# Editing a minibinder against a RelE/ParE family toxin

An aspartate lies beside a stretch of nonpolar and aromatic side chains on the target, a type II toxin-antitoxin system RelE/ParE family toxin from Roseobacteraceae. A 68-residue helical minibinder is modelled against this mostly helical surface. All structures and binding outcomes here are predictions, with no experimental measurement behind them.

Target sequence: MKPKRVTPAADEALAAIFDYINADNPEAAARYYSTALDTFFGLPDGFVPHRASDSLPEVIRALPVPGFGGYTLRIAILDDAVYLITALRPGLTDKMKDDRTLPGWDEV

Starting binder sequence: MSELERIAKEFLKAVKKGDPDKALALAEKFKAVYKSLGEYDSEVMNHWLEIRIYVSQVKRERRKKKRQ

The aspartate is target D11. Each step edits the parent, the best binder so far.

## S42E+E43T+R52Y

In the binder's third helix, S42 rests on target F41, E43 has no steady partner, and R52 lies against target A15 and F18 while forming a salt bridge with D19. With these edits, the modelled complex seems far more loosely bound. No reliable binding arrangement emerges. Losing the arginine may matter, but the edits cannot be separated here.

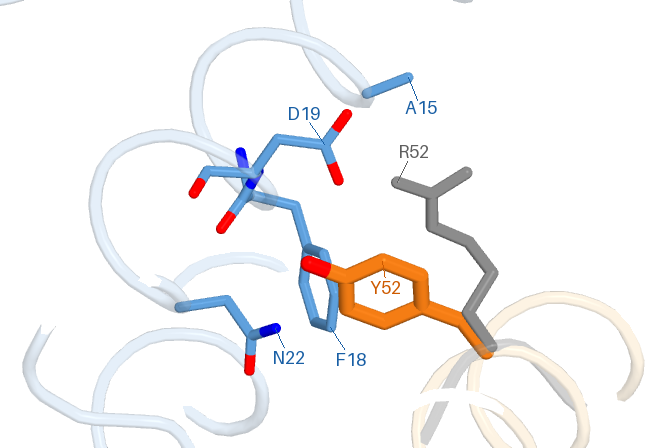
R52Y is overlaid on the parent's pose near target A15, F18, D19 and N22, with the old side chain gray, the new one orange and target residues blue. Here and below, any dashes link polar atoms that lie close in one sampled model; the text goes by what most predictions agree on, which may be fewer bonds.

## R60Y

Further along that helix, R60 leans on target P26. According to the prediction, R60Y makes the binder much worse at holding the target. The tyrosine finds no lasting contact, and binder L49 loses target F18. A rigid ring probably cannot follow the flexible arginine's path to this end of the site.

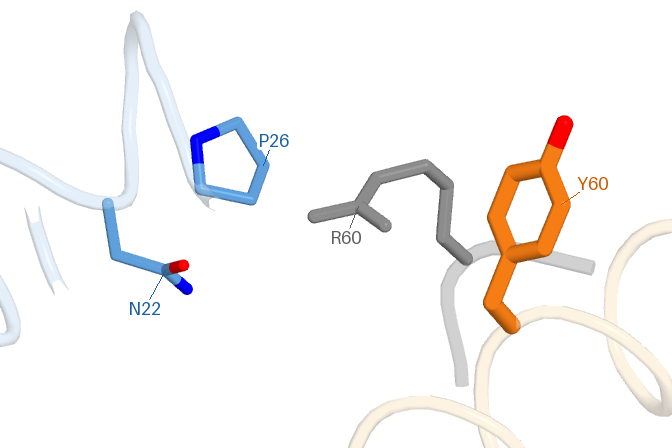
R60Y is shown with target N22 and P26.

## N46G+L49V+R52F

Binder N46 grazes target L37, L49 sits against target F18, Y33 and S34, and R52 spans target A15, F18 and D19. Predicted binding suffers severely, and the binder's placement becomes uncertain. Glycine can weaken a helix, valine shortens the reach and phenylalanine removes a charge, so any of them could contribute.

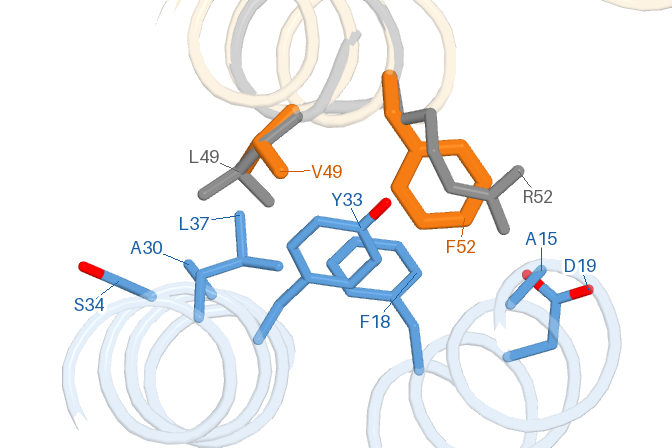
R52F and L49V are overlaid on the parent's pose near target A15, F18, D19, A30, Y33, S34 and L37.

## R52V

This edit changes only the arginine facing target A15, F18 and D19. Computed binding after R52V is far worse than the parent's, with no dependable pose. The position therefore matters by itself. Since the tyrosine and phenylalanine variants also fare badly, it probably needs arginine's long, flexible chain and polar tip.

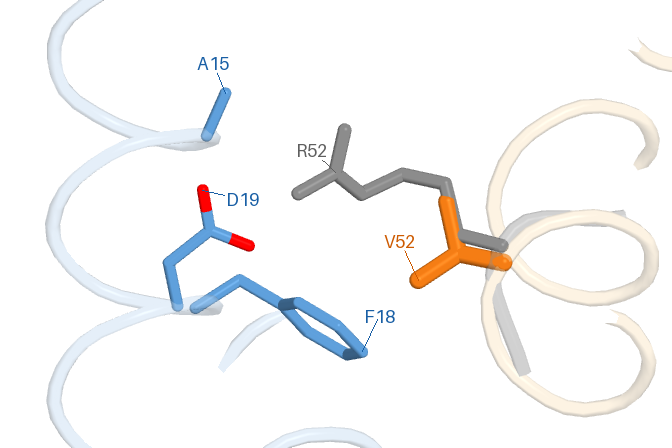
R52V is overlaid on the parent's pose near target A15, F18 and D19.

## Y34E+M45L+R60Y

Y34, in the binder's second helix, touches and hydrogen-bonds to target D11. Binder M45 nestles among target V6, L37 and F41, and R60 meets target P26. With these edits, the predicted complex seems much more loosely bound, and its geometry is unresolved. R60Y is already harmful alone and a glutamate may repel D11, so M45L cannot be judged.

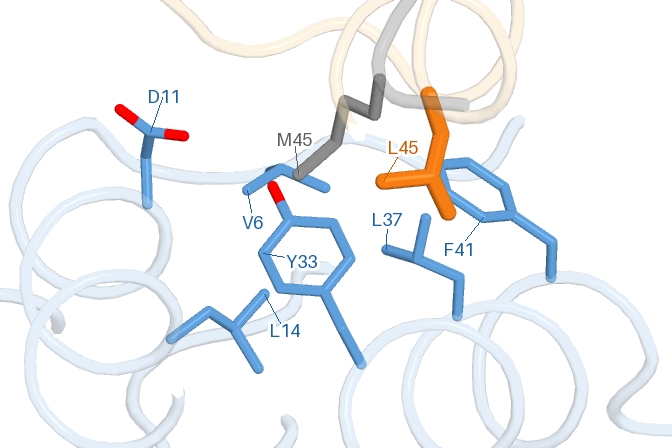
M45L is overlaid on the parent's pose near target V6, D11, L14, Y33, L37 and F41.

## K35Y

K35, also in the second helix, forms a salt bridge with target D11. The model rates the K35Y binder much worse at holding the target. The tyrosine contacts target V6, D11 and F41 and hydrogen-bonds to D11, but the pose shifts. Binder K31 takes up the salt bridge, Y34 loses D11, and Y40 trades target V6 for D38. The ring seems to gain its contacts at the expense of the surrounding fit.

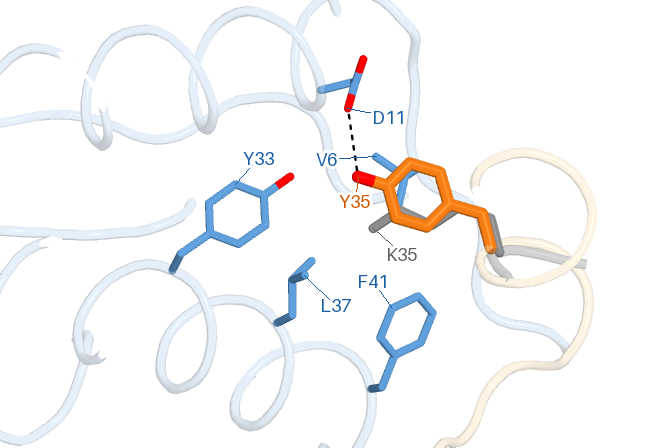
K35Y is shown with target V6, D11, Y33, L37 and F41, with the old binder overlaid on the new pose.

## N46Y

N46, in the third helix, only brushes target L37. With N46Y, predicted binding improves, and the edit is carried forward. The tyrosine lies against target L37 and F41 and hydrogen-bonds to the side chain and backbone of D38. Binder L49 exchanges target F18 for L37, while S56 picks up F18. The larger residue plausibly covers nonpolar surface that asparagine leaves open.

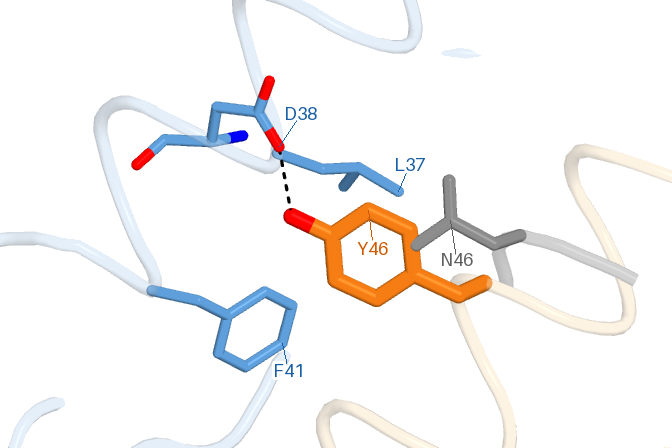
N46Y is shown with target L37, D38 and F41.

## L49M

Binder L49 now rests on target Y33, S34 and L37. Modelled binding after L49M is better than the parent's, so the edit stays. Methionine keeps the same partners, but its neighbours adjust. Binder W48 hydrogen-bonds to target D11, I53 reaches target F18, and R52 gains a hydrogen bond to target Y33 while losing the D19 salt bridge. An unbranched side chain may let the helix settle more comfortably, and that salt bridge appears dispensable.

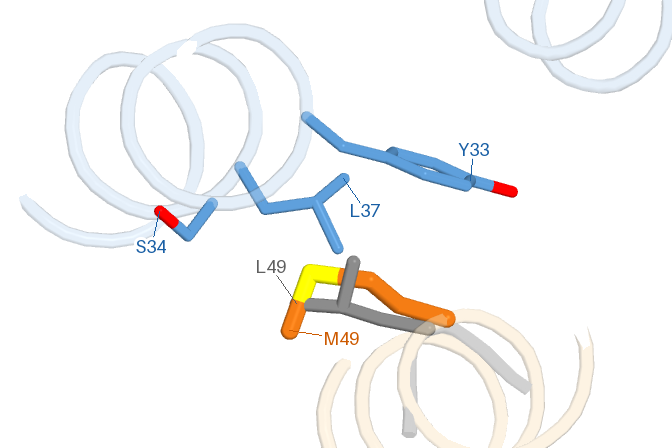
L49M is shown with target Y33, S34 and L37.

## Y34H+R52I+S56K

Binder Y34 engages target D11, and R52 contacts target A15, F18 and Y33. Binder S56 touches target F18 and hydrogen-bonds to N22. With these edits, the computed complex seems far more loosely bound, and no trustworthy pose appears. R52I echoes the harmful R52V, though a lysine crowding position 56 or the histidine could also contribute.

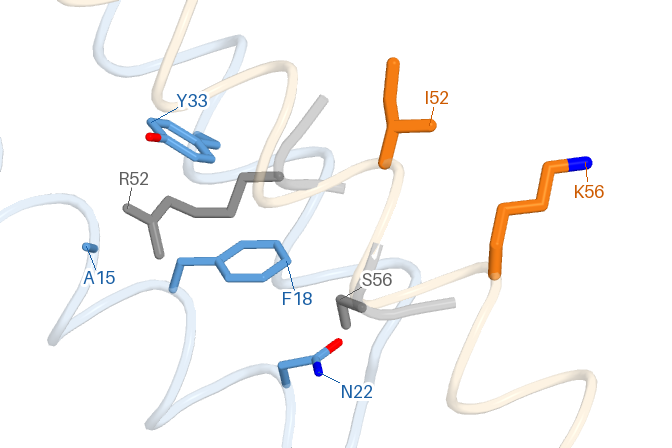
R52I and S56K are overlaid on the parent's pose near target A15, F18, N22 and Y33.

## R67L

R67, near the binder's C-terminus, has no stable contact with the target. According to the prediction, R67L leaves the binder about as good at holding the target. Leucine likewise finds no partner, as expected outside the interface, and the parent is retained.

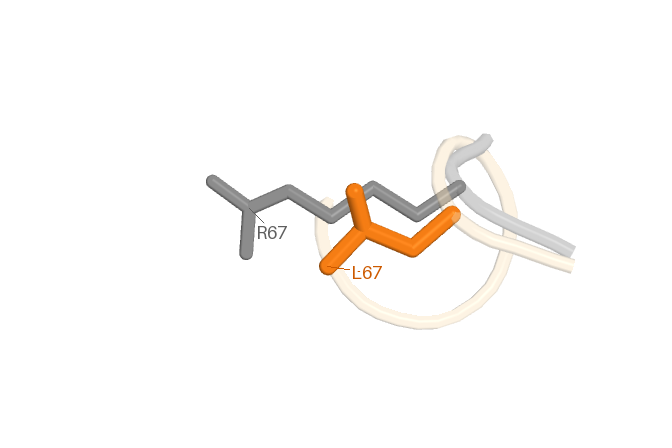
R67L is shown, with no target residue close enough to be drawn.

## Y34F+S36T+S42E

Binder Y34 touches and hydrogen-bonds to target D11, S36 has no steady partner, and S42 meets target F41. Predicted binding improves, and all three edits enter the parent. F34 still rests on D11 without the hydrogen bond, T36 stays off the target, and E42 keeps F41. These contacts do not explain the gain, and no single edit can take the credit. The hydroxyl of Y34 seems unnecessary, and S42E is tolerated in this company.

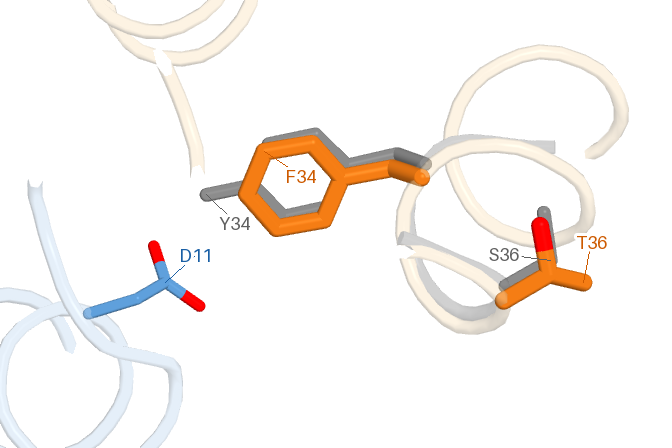
Y34F and S36T are shown with target D11.

## E42K

Binder E42 lies against target F41. Expected binding after E42K is on par with that of the parent, which is kept. Lysine also touches F41, suggesting that this contact relies on the side chain's carbon stem and cares little about charge.

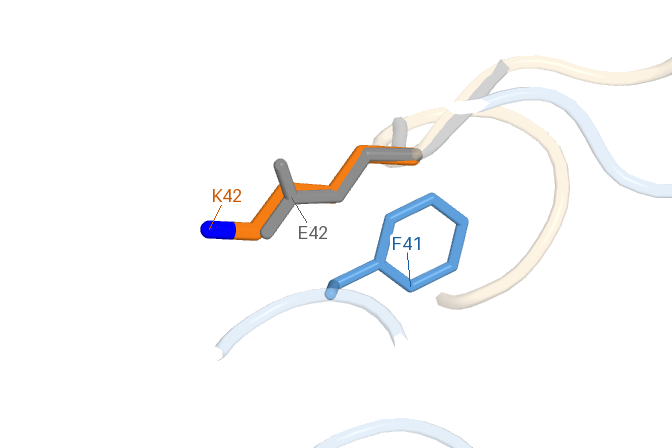
E42K is shown with target F41.

## Y40N+Y46D+R60Y

Y40, in the loop before the binder's third helix, covers target V6, T7, P8 and D11 and makes a backbone hydrogen bond with V6. Binder Y46 engages target L37, D38 and F41, while R60 touches target P26 and hydrogen-bonds to the backbone of N22. With these edits, the modelled complex seems much more loosely bound.

N40 keeps only the backbone bond, D46 scarcely reaches L37, and Y60 has no steady partner. Binder E39 loses its salt bridge with target R5 and moves onto T7 and Y83. Lost packing and an acid near target D38 probably add to the cost of R60Y, though their shares are unknown.

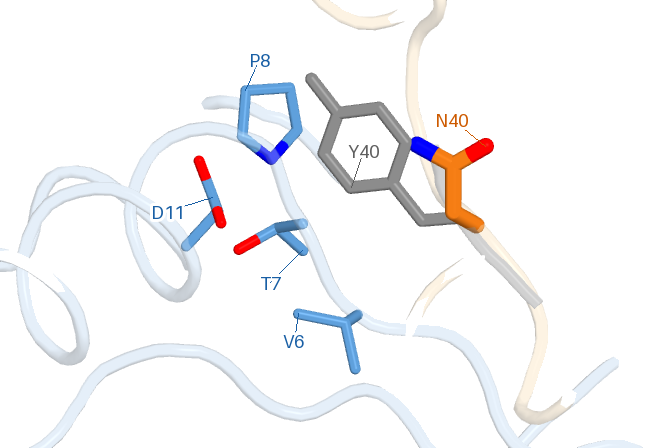
Y40N is shown with target V6, T7, P8 and D11.

## I53V

I53, in the third helix, contacts target F18, A30 and Y33. The prediction finds the I53V binder no better or worse at holding the target, and the parent stands. Valine keeps F18 and A30 but loses Y33, so a slightly smaller nonpolar residue appears sufficient.

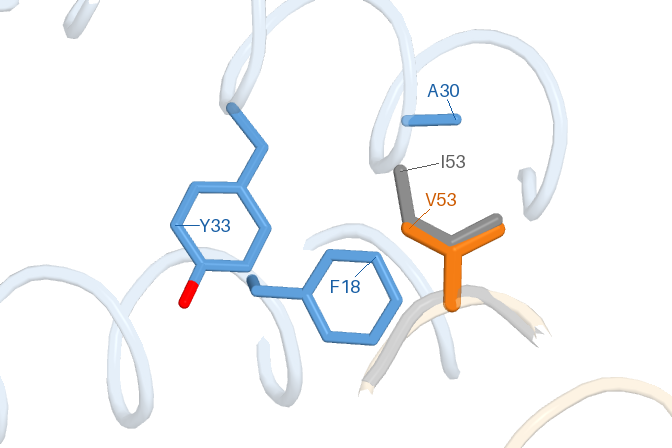
I53V is shown with target F18, A30 and Y33.

## M45R

Binder M45 sits among target V6, L37 and F41. Under M45R, computed binding suffers heavily, and the model cannot place the binder with confidence. Burying a bulky, charged group among these nonpolar side chains is the likely cost.

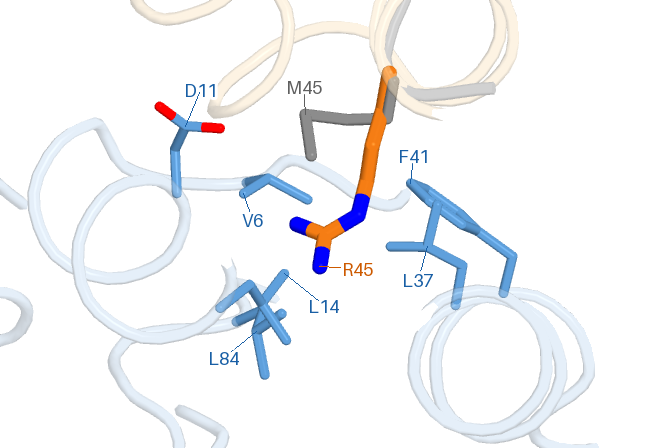
M45R is overlaid on the parent's pose near target V6, D11, L14, L37, F41 and L84.

## Y46M

Binder Y46 lies on target L37 and F41 and hydrogen-bonds to D38. Predicted binding after Y46M is about level with the parent's, and tyrosine is retained. Methionine keeps only L37. Because asparagine and aspartate hardly reach that leucine, covering it probably matters more than bonding to D38.

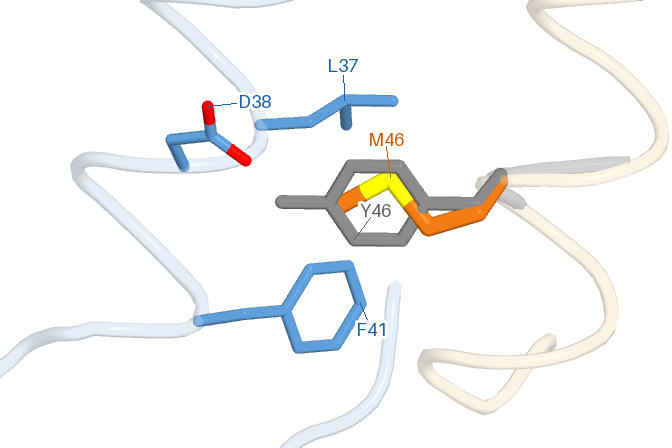
Y46M is shown with target L37, D38 and F41.

## The resulting design

The best design carries Y34F+S36T+S42E+N46Y+L49M. It is predicted to bind far better than the starting binder, and its interface is modelled with confidence.

Final binder sequence: MSELERIAKEFLKAVKKGDPDKALALAEKFKAVFKTLGEYDEEVMYHWMEIRIYVSQVKRERRKKKRQ

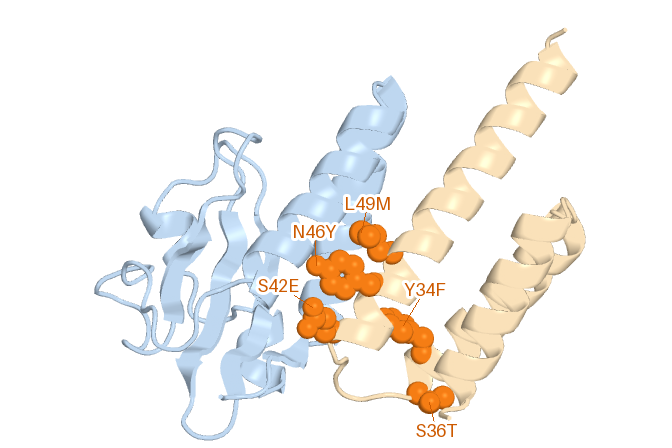
The whole final complex shows the target in pale blue, the binder in pale orange and the side chains that differ from the start as orange spheres.

## What the target wants from a binder

The predictions favor a helix with nonpolar side chains along target V6, L37, F41, Y33 and F18. On the binder, this means methionine at 45, tyrosine or methionine at 46, methionine over leucine at 49, and isoleucine or valine at 53. They also favor arginine at 52, against target A15 and Y33, and at 60, against target N22 and P26.

At the other end, binder F34 and W48 meet target D11, Y40 covers target V6 through P8, and E39 pairs with target R5, although none is tested alone. Binder position 42 accepts either charge, and 67 appears to matter little.

The predictions argue against arginine at binder position 45, tyrosine at 35 or 60, and valine at 52. On evidence from combined edits only, they also discourage other nonpolar or aromatic residues at 52, asparagine at 40, and glycine or aspartate at 46.